User: The target is glycolipid transfer protein from Aureobasidium melanogenum: MAAFPPGGTFFDTLKRSFTDVPVESGKIATTQFLEACESLTTLFDVLGSTAFKPVKSDMTGNIKKIRDRQLAAPVDSETLQDLVRNELATKKHTATEGLVWLNRALDFTAQALRQNLTNSGEEVSVSFRSAYGNTLSKHHSFMIKPIFSAAMSATPYRKDFYAKLGDDQARVEKELGVWLSSLENIVKILNDFLASKEAKW

The starting nanobody, numbered sequentially along its chain, is: QWQLVESGGGLVQAGGSLRLSCTASGFGNDIVLMGWYRQTAGNEREWVAFIDFLDDTRYADSVKGRFTISRDNAKNTVYLQMNSLKPEDTAVYYCAAIKHSDLNHQHWGQGTPVTVSS

Modelled complex:
Amino acid sequence: MAAFPPGGTFFDTLKRSFTDVPVESGKIATTQFLEACESLTTLFDVLGSTAFKPVKSDMTGNIKKIRDRQLAAPVDSETLQDLVRNELATKKHTATEGLVWLNRALDFTAQALRQNLTNSGEEVSVSFRSAYGNTLSKHHSFMIKPIFSAAMSATPYRKDFYAKLGDDQARVEKELGVWLSSLENIVKILNDFLASKEAKW
Amino acid sequence: QWQLVESGGGLVQAGGSLRLSCTASGFGNDIVLMGWYRQTAGNEREWVAFIDFLDDTRYADSVKGRFTISRDNAKNTVYLQMNSLKPEDTAVYYCAAIKHSDLNHQHWGQGTPVTVSS
């Protein structure tokens, strides 16, 4: 995890913020989205690098599936929606399935952080368990659920978590809220698109 | 590229023991859990046991107390020690693995047959 300057926050370390992912006419720019997702994965080092390794690695693996498709068909992959449509037209779904799972992990993360941000008396583990129940739990096998349960139990105390994001907690909370708003918008667009007939295989 | 190779299956009399091995290659340090399923003719695969990257183990009720799963990280190998074998344990035993980088996809070995005679 990159260090932030004095008076700065974790959000100053991001190569790409979700606030900087272009969304034009509901279409999400592929390159900037993947950069923002990669930047988000560094948050799992703050949450617990050993216990969250499977979560971080799964997200990175799905990012790679999408990037590999983009590199193989760059003109057809300028937006996520184009990438999905064009991949499925070839009767392949590796990147599309990767995007489905990546979006589920983004939704999980967004819901957990939003809940914790708005409930100042709640520990981070409680927020993540609630988000897990709302997002990933219904898609996970019985084999994977205990791995996530262990990760969520290993999260730092709320005070320590926010202190790791910056020295000025009020500034951290404000910047987290702005970043979450952008992430939540992208997740909503993807939830709608990936549920549509165009994204089914 | 990746490979899961089972060994140790065979014929054994009821009450006997067998030790299955599964060696993983081509996964690097990317395995989050490994385990065993079994399948009899005409039936779906039945889960038997798992061991995860933190060495937590889980067992199907039908094998608890008789089977023990363990891991040798130096050899990237998982073992299933099967004791007090019953004719009902007769099946093809399949090694399974899940990767950290792809939590929602199981990788399967070719299977090793186990026959427990009465």
């Amino acid at each position: 995890m990159a260090a932030f300057p004095p008076g700065g926050t974790f959000f100053d370390t991001l190569k790409r913020s979700f606030t900087d992912v272009p969304v034009e006419s509901g279409k999400i720019a592929t390159t900037q989205f993947l950069e923002a997702c990669e930047s988000l994965t560094t948050l799992f080092d703050v949450l617990g690098s050993t216990a969250f390794k499977p979560v971080k690695s799964d997200m990175t693996g799905n990012i790679k599936k999408i990037r590999d498709r983009q590199l193989a068909a760059p003109v057809d992959s300028e937006t996520l929606q184009d990438l999905v449509r064009n991949e499925l037209a070839t009767k392949k779904h590796t990147a599309t399935e990767g995007l489905v799972w990546l979006n589920r992990a983004l939704d999980f993360t967004a819901q957990a952080l939003r809940q914790n941000l708005t409930n100042s008396g709640e520990e981070v583990s409680v927020s993540f368990r609630s988000a897990y129940g709302n997002t990933l739990s219904k898609h996970h096998s019985f084999m994977i659920k205990p791995i996530f349960s262990a990760a969520m139990s290993a999260t730092p105390y709320r005070k320590d978590f926010y202190a790791k994001l910056g020295d000025d907690q009020a500034r951290v909370e404000k910047e987290l809220g702005v970043w979450l708003s952008s992430l939540e918008n992208i997740v909503k667009i993807l939830n709608d698109f990936l549920a549509s007939k165009e994204a089914k295989w | 590229q990746w490979q899961l190779v089972e060994s140790g299956g065979g014929l054994v009399q009821a009450g006997g023991s067998l030790r299955l091995s599964c060696t993983a290659s081509g996964f690097g340090n990317d395995i989050v859990l490994m385990g065993w399923y079994r399948q009899t003719a005409g039936n779906e695969r039945e889960w038997v046991a798992f061991i995860d990257f933190l060495d937590d183990t889980r067992y199907a009720d039908s094998v608890k107390g008789r089977f023990t799963i363990s891991r040798d990280n130096a050899k990237n190998t998982v073992y299933l020690q099967m004791n007090s074998l019953k004719p009902e344990d007769t099946a093809v035993y399949y090694c399974a693995a899940i990767k950290h980088s792809d939590l929602n996809h199981q990788h399967w070995g070719q299977g090793t047959p186990v026959t427990v005679s009465s």

Expert: All structures and binding effects described here are computed predictions rather than measurements.

User: The first candidate swaps binder Leu54 to Arg in CDR2 and Ser101 to Thr in CDR3. Leu54 has no stable partner, while Ser101 grazes target Ser57, Asp58 and Gly61. What happens?

Expert: It outperforms the starting design in silico and becomes the incumbent, the design that further swaps build on. Arg54 meets target Ala150 and Thr101 rests on target Ser57, though binder Val32 loses target Ile147. Either new contact could help, but the pair shares the credit.

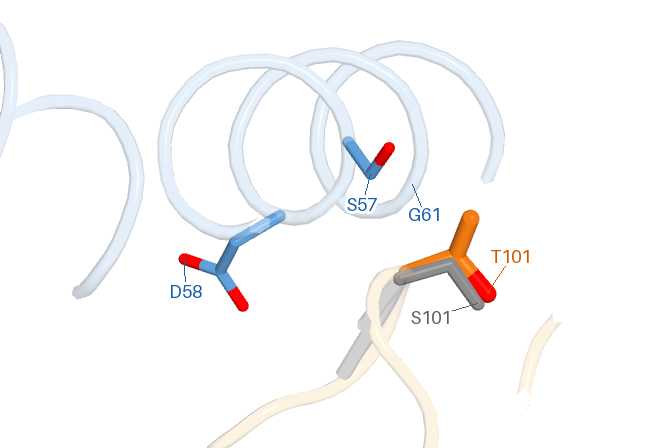
Binder Ser101 to Thr beside target Ser57, Asp58 and Gly61, with the old side chain gray, the new one orange and target residues blue. Only one of the repeated predictions is pictured each time, with dashes for its possible hydrogen bonds; some don't hold up in repeat predictions, and the text doesn't count them.

User: What about Leu33 to Val in CDR1, where the leucine lies against target Met143?

Expert: This candidate outperforms the incumbent in silico and replaces it. Val33 keeps the Met143 contact, while binder Val32 and Asp52 gain target Ile147 and binder Phe50 gains target Pro146. The shorter side chain probably lets its neighbors settle closer to this hydrophobic patch.

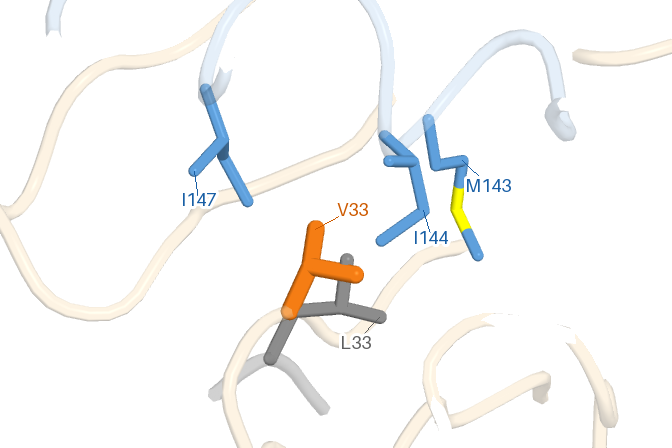
Binder Leu33 to Val near target Met143, Ile144 and Ile147.

User: Binder Asp52 touches target Ile147, and binder Asn104 touches target Trp101. How do Asp52 to Met and Asn104 to Thr fare together?

Expert: They underperform by a wide margin in silico and are dropped. No reliable binding arrangement is predicted, so the contacts cannot explain the loss or assign it to either swap.

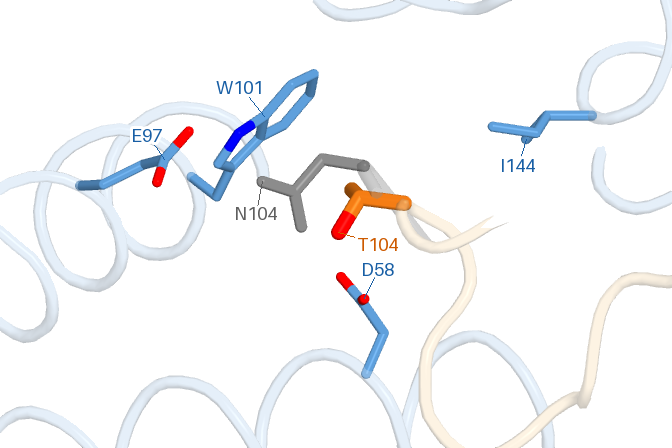
Binder Asn104 to Thr with target Asp58, Glu97, Trp101 and Ile144.

User: And Asn104 to His alone, at that same contact with target Trp101?

Expert: It comes out about level in silico, so Asn104 stays. Histidine keeps the contact and adds a hydrogen bond to target Trp101. That bond may only repay the cost of taking polar groups out of water.

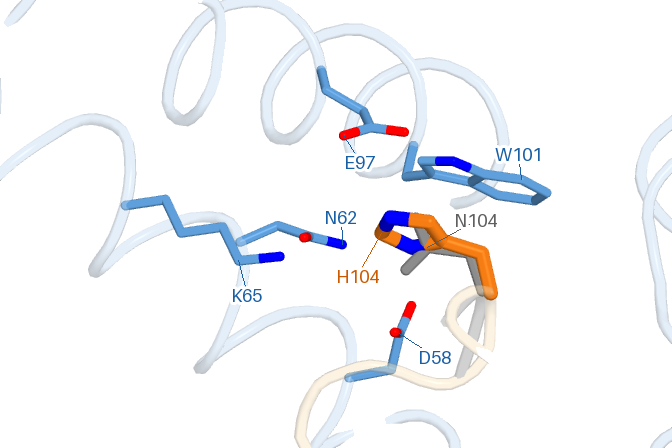
Binder Asn104 to His near target Lys65, Glu97 and Trp101.

User: Next come Arg54 to Tyr and His100 to Trp. Arg54 now only skims target Pro146, Ile147 and Ala150. His100, in CDR3, sits against target Pro54 and forms a backbone-to-backbone hydrogen bond with target Asp58.

Expert: The pair underperforms in silico, and the incumbent stands. Tyr54 hydrogen-bonds to the backbone of target Thr50, and Trp100 covers target Lys53 and Pro54, but the bond to Asp58 disappears. Binder Val32 and Phe53 also lose target Pro54, and binder Thr101 loses target Ser57. The bulky rings may shift the loops along this helical surface.

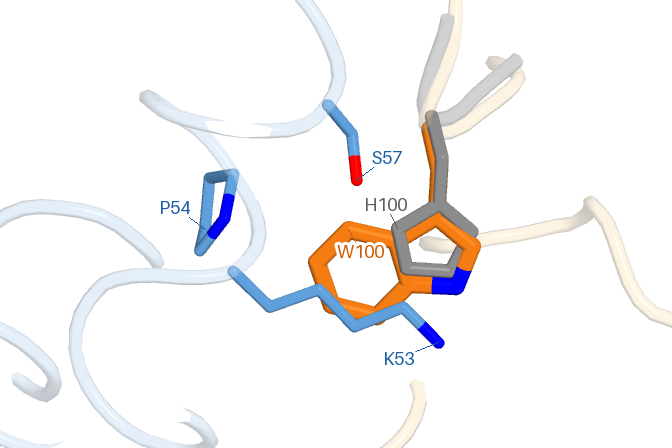
Binder His100 to Trp beside target Lys53, Pro54 and Ser57.

User: What of Arg58 to Tyr in CDR2 with Ile98 to His in CDR3? Arg58 contacts target Pro146, and Ile98 contacts target Met143 and Ile144.

Expert: Little changes in silico, and neither is kept. Both replacements retain those partners, and His98 adds a hydrogen bond to target Ser141. Among other shifts, binder Gln106 loses its own bond to Ser141 and its contact with Met143, so gains and losses plausibly cancel.

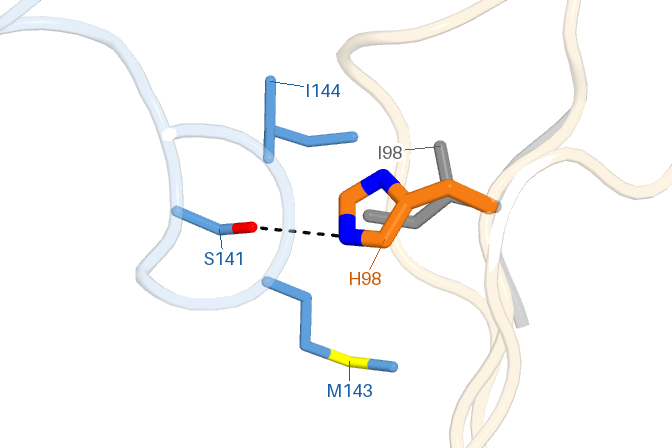
Binder Ile98 to His with target Ser141, Met143 and Ile144.

User: Consider Gly35 to Phe in CDR1 with Leu103 to Tyr in CDR3. Gly35 just brushes target Met143. Leu103 nestles among target Pro54, Asp58, Ile144 and Phe148, its backbone hydrogen-bonded to Asp58.

Expert: In silico, this candidate underperforms severely and is discarded. It has no dependable predicted placement. Either ring could crowd the interface, since one replaces a residue with no side chain and the other enters an already enclosed site.

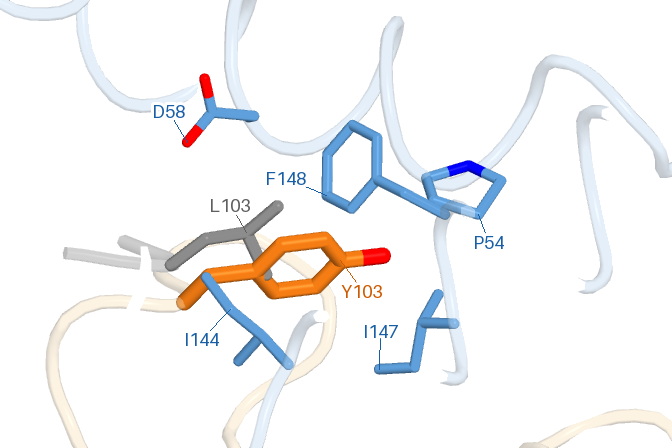
Binder Leu103 to Tyr among target Pro54, Asp58, Ile144 and Phe148.

User: Suppose Leu103 to Phe, in that same pocket, comes with Val33 to Phe, where the valine touches target Met143?

Expert: This also underperforms heavily in silico, with no trustworthy model of the complex, and the incumbent remains. Excess bulk is a reasonable guess, consistent with valine beating leucine at binder position 33, but the two effects are not separated.

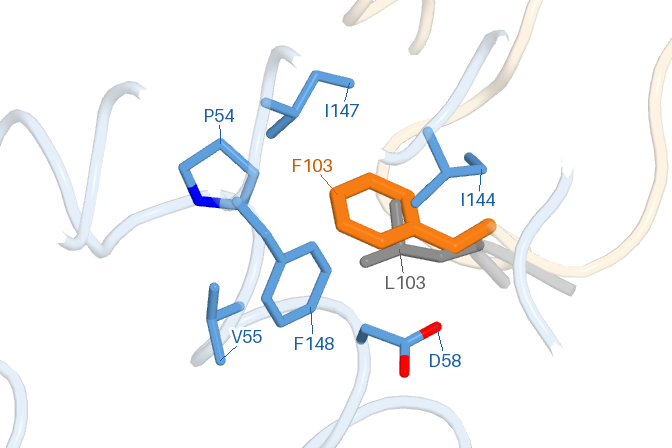
Binder Leu103 to Phe among target Pro54, Val55, Ile144 and Phe148.

User: How about Leu103 to Lys in that pocket, plus Val32 to Phe in CDR1? Val32 bridges target Pro54 and Ile147.

Expert: The candidate greatly underperforms in silico and is set aside. Its position on the target is too uncertain to read contacts from. Burying a charge among hydrophobic residues is likely costly, although the larger Phe32 could also be responsible.

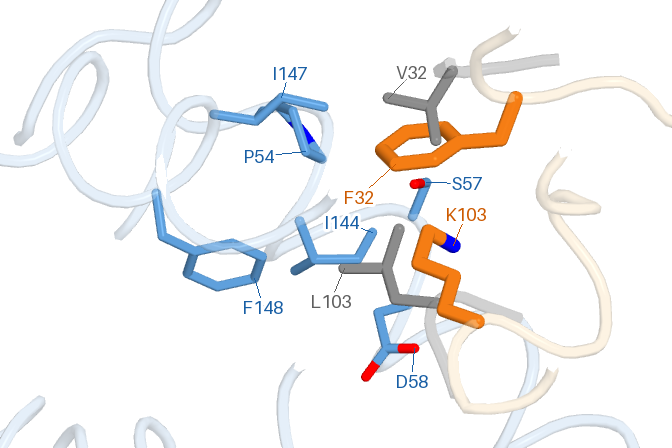
Binder Leu103 to Lys and Val32 to Phe near target Pro54, Asp58, Ile147 and Phe148.

User: Binder Thr101 leans on target Ser57. What does reverting Thr101 to Ser do?

Expert: It roughly ties in silico, and Thr101 is retained. Serine makes only glancing contact with target Ser57, Asp58 and Gly61. The threonine methyl therefore seems to matter little here, hinting that Arg54 may have contributed more to the first gain.

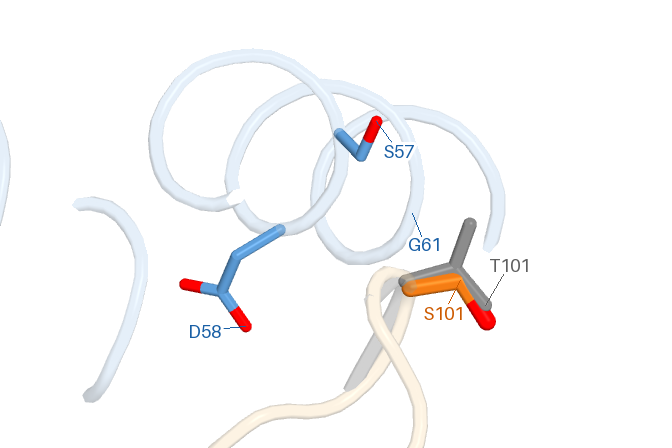
Binder Thr101 to Ser beside target Ser57, Asp58 and Gly61.

User: And Phe53 to Ile in CDR2, where the ring rests against target Pro54?

Expert: This single swap underperforms sharply in silico and is rejected. Ile53 finds no lasting partner. Binder Val32, Phe50 and Asp52 also lose target Pro54, Phe142 and Ile147, respectively, and new CDR3 hydrogen bonds to target Ser57 and Glu97 do not compensate. Aromatic rings stack well on proline, and the shorter, branched isoleucine probably cannot supply that support.

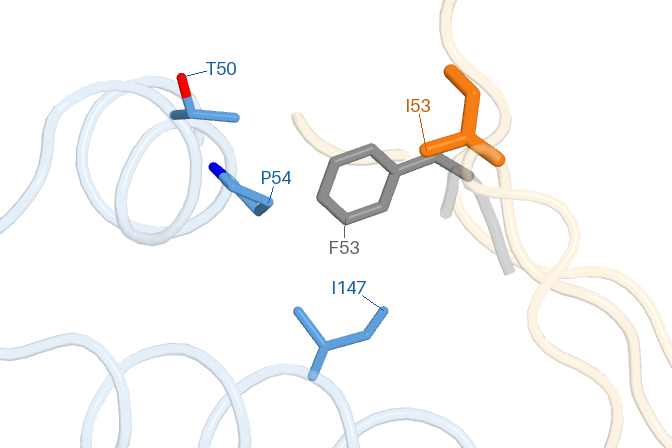
Binder Phe53 to Ile with target Thr50, Pro54 and Ile147.

User: What if the threonine touching target Ser57 grows, with Thr101 to Leu?

Expert: The result in silico is about even, so the incumbent holds. Leu101 reaches target Ser57, Thr60 and Gly61 and makes a backbone hydrogen bond to Ser57. However, binder Val32 and Phe53 come off target Pro54, suggesting that contact in one place is traded for contact in another.

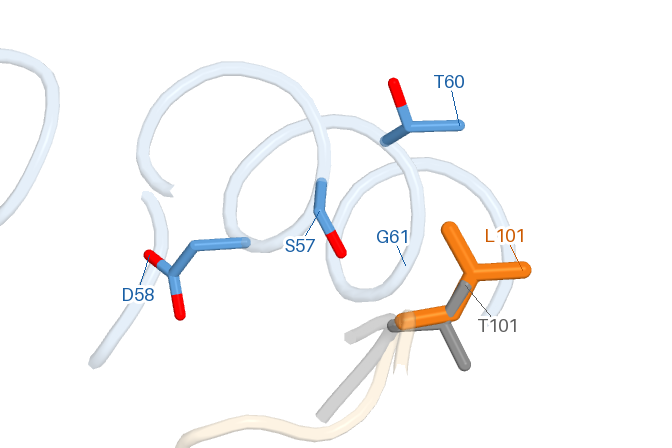
Binder Thr101 to Leu near target Ser57, Thr60 and Gly61.

User: Another candidate pairs Val32 to Ala with Asn104 to His. Val32 touches target Pro54 and Ile147, and Asn104 touches target Trp101.

Expert: It performs much like the incumbent in silico and is not adopted. Ala32 scarcely reaches target Ile147, and binder Leu103 loses target Pro54. His104 contacts target Glu97 and Trp101, hydrogen-bonding to the latter. Since His104 alone is neutral, the valine's contacts appear dispensable.

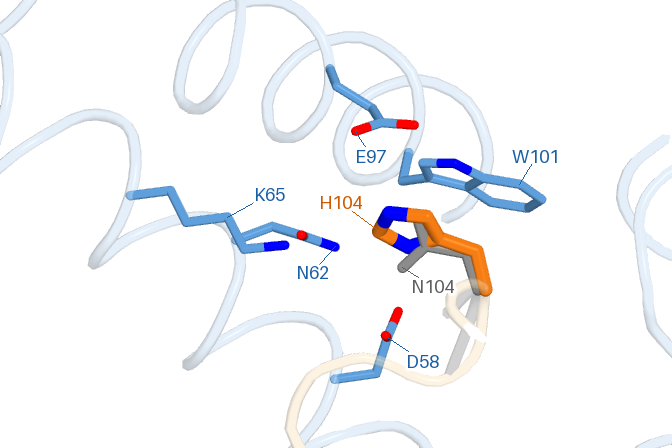
Binder Asn104 to His with target Asp58, Glu97 and Trp101.

User: What follows from Asp56 to Ser in CDR2 with His100 to Phe? Asp56 has no consistent contact, while His100 has target Pro54 and the backbone bond to target Asp58.

Expert: This pair outperforms in silico and gives the new incumbent. Phe100 lies across target Lys53 and Pro54 while preserving the backbone bond. Ser56 stays unengaged, and binder Val32 loses target Ile147. A phenyl ring may suit the proline and lysine's hydrocarbon stem without tryptophan's bulk, though removing the charge of Asp56 could also contribute.

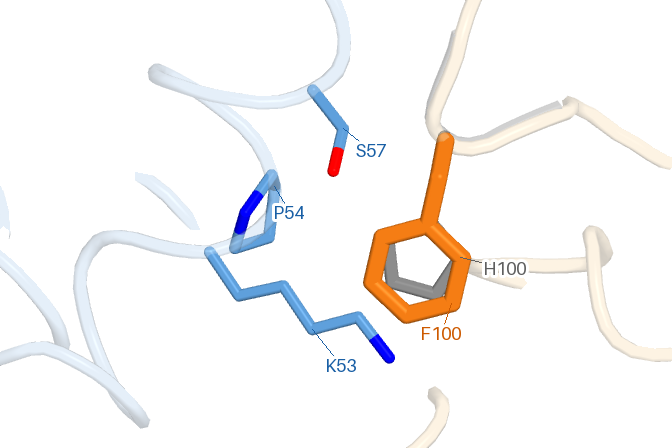
Binder His100 to Phe beside target Lys53, Pro54 and Ser57.

User: Now take Val32 to Leu with Phe100 to His. Both old residues touch target Pro54, and Phe100 also engages target Lys53 and Asp58.

Expert: The candidate underperforms badly in silico, so both swaps are dropped. Leu32 contacts target Pro54 and Ile147, but His100 keeps only its backbone bond, and binder Leu103 loses target Pro54 and Ile144. New hydrogen bonds elsewhere apparently cannot replace that packing. The lost phenyl ring, crowding by leucine, or both may be responsible.

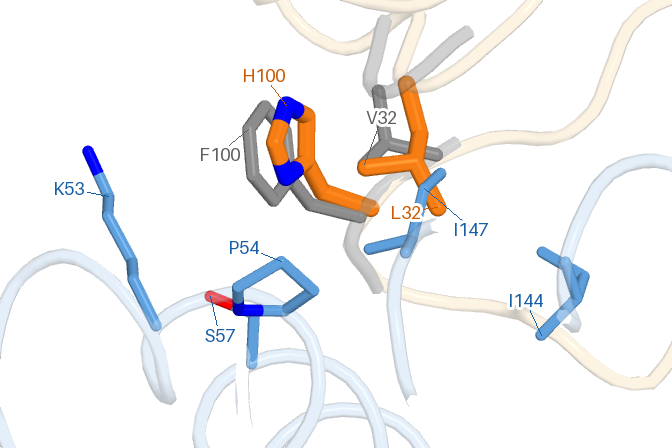
Binder Phe100 to His and Val32 to Leu near target Lys53, Pro54, Ile144 and Ile147.

User: How does Asn104 to His fare on this incumbent, where the asparagine still meets target Trp101?

Expert: Again it is essentially a draw in silico, and Asn104 remains. His104 touches target Glu97 and Trp101 without the hydrogen bond. Binder Phe53 gains target Ile147 and binder Arg54 gains target Ala150, but binder Leu103 loses target Ile144. The two side chains seem interchangeable here.

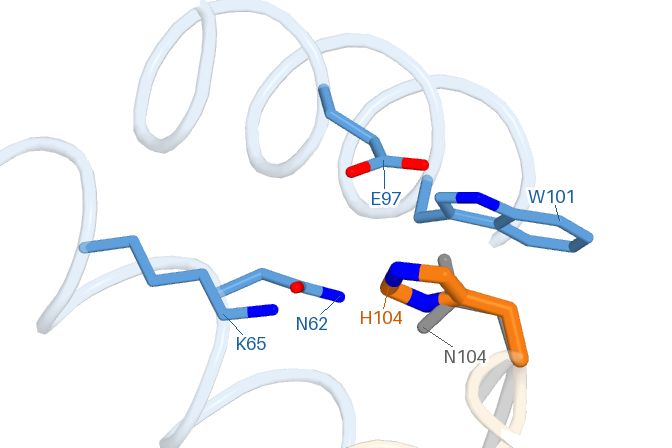
Binder Asn104 to His near target Asn62, Lys65, Glu97 and Trp101.

User: What about Phe53 to Met with Arg54 to Met? Phe53 sits on target Pro54, and Arg54 lightly brushes target Pro146, Ile147 and Ala150.

Expert: Together they underperform by a large margin in silico and are not kept. Met53 only grazes target Pro54, and Met54 holds no contact. Binder Phe50 loses target Pro146 and binder Asp52 loses target Ile147, although binder Arg58 gains target Phe142. Given the isoleucine result, losing the ring at position 53 is the likelier cause.

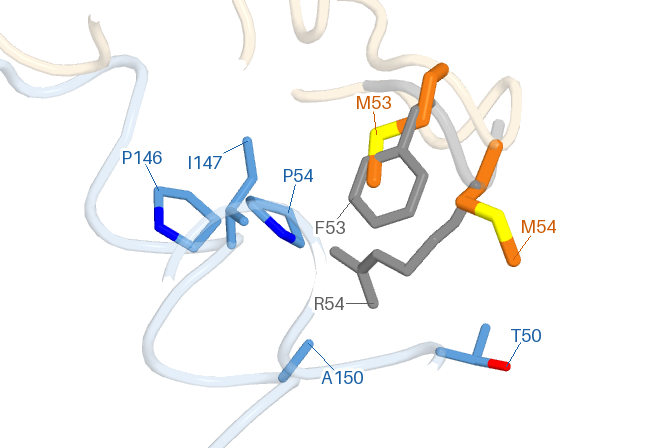
Binder Phe53 to Met and Arg54 to Met with target Pro54, Pro146, Ile147 and Ala150.

User: And Met34 to Val in CDR1 with Ala96 to Met in CDR3? Both old residues make only faint contact with target Met143.

Expert: There is no clear difference in silico, and the incumbent stays. Met96 settles against target Met143, while Val34 has no regular partner. Binder Val32, Val33 and Phe50 lose target Pro54, Ile147 and Pro146, respectively, which may offset the added contact.

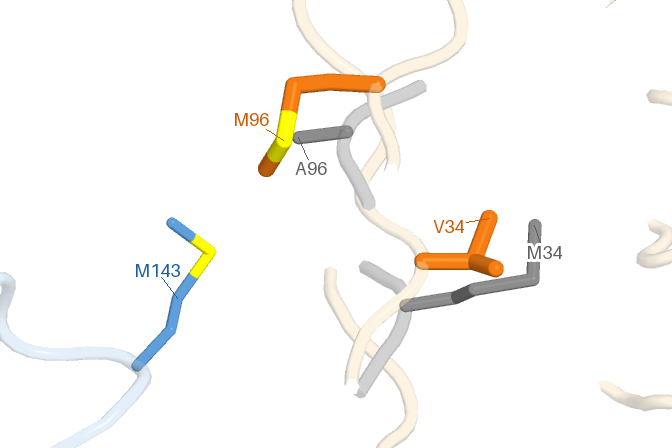
Binder Ala96 to Met and Met34 to Val beside target Met143.

User: Which design is best overall?

Expert: It is the incumbent carrying Leu33 to Val, Leu54 to Arg, Asp56 to Ser, His100 to Phe and Ser101 to Thr. It far outperforms the start in silico, and its interface is predicted with confidence.

Its sequence is: QWQLVESGGGLVQAGGSLRLSCTASGFGNDIVVMGWYRQTAGNEREWVAFIDFRDSTRYADSVKGRFTISRDNAKNTVYLQMNSLKPEDTAVYYCAAIKFTDLNHQHWGQGTPVTVSS

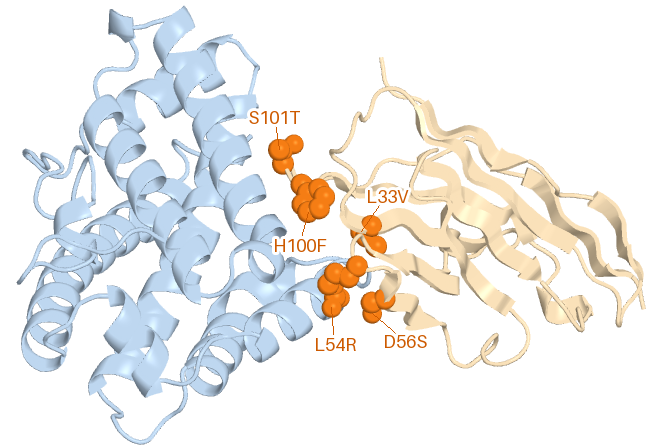
The whole final complex, with the target pale blue, the binder pale orange and side chains that differ from the start as orange spheres.

User: What does this target want from a binder?

Expert: The predictions favor closely fitted hydrophobic contact around target Pro54 and along the loop and helix from target Phe142 to Phe148. At Pro54, they favor phenylalanine at binder positions 53 and 100, with firmer evidence for 53. Binder Leu103 spans both patches. Every candidate giving it a ring or a charge falls far behind, though each carries a second swap.

Around target Met143, they favor a compact valine at binder position 33, alongside binder Tyr37, Phe50 and Ile98. The best model also keeps backbone hydrogen bonds from binder positions 100 and 103 to target Asp58, a salt bridge from binder Asp102 to target Lys65, and a hydrogen bond from binder Gln106 to target Ser141.

Binder position 101 tolerates serine, threonine or leucine, and 104 accepts asparagine or histidine. The predictions argue against removing the ring at 53 and, less certainly, against enlarging 32, 33 or 35 or placing tryptophan at 100. Extra hydrogen bonds bring no predicted gain in these candidates when the central packing slips.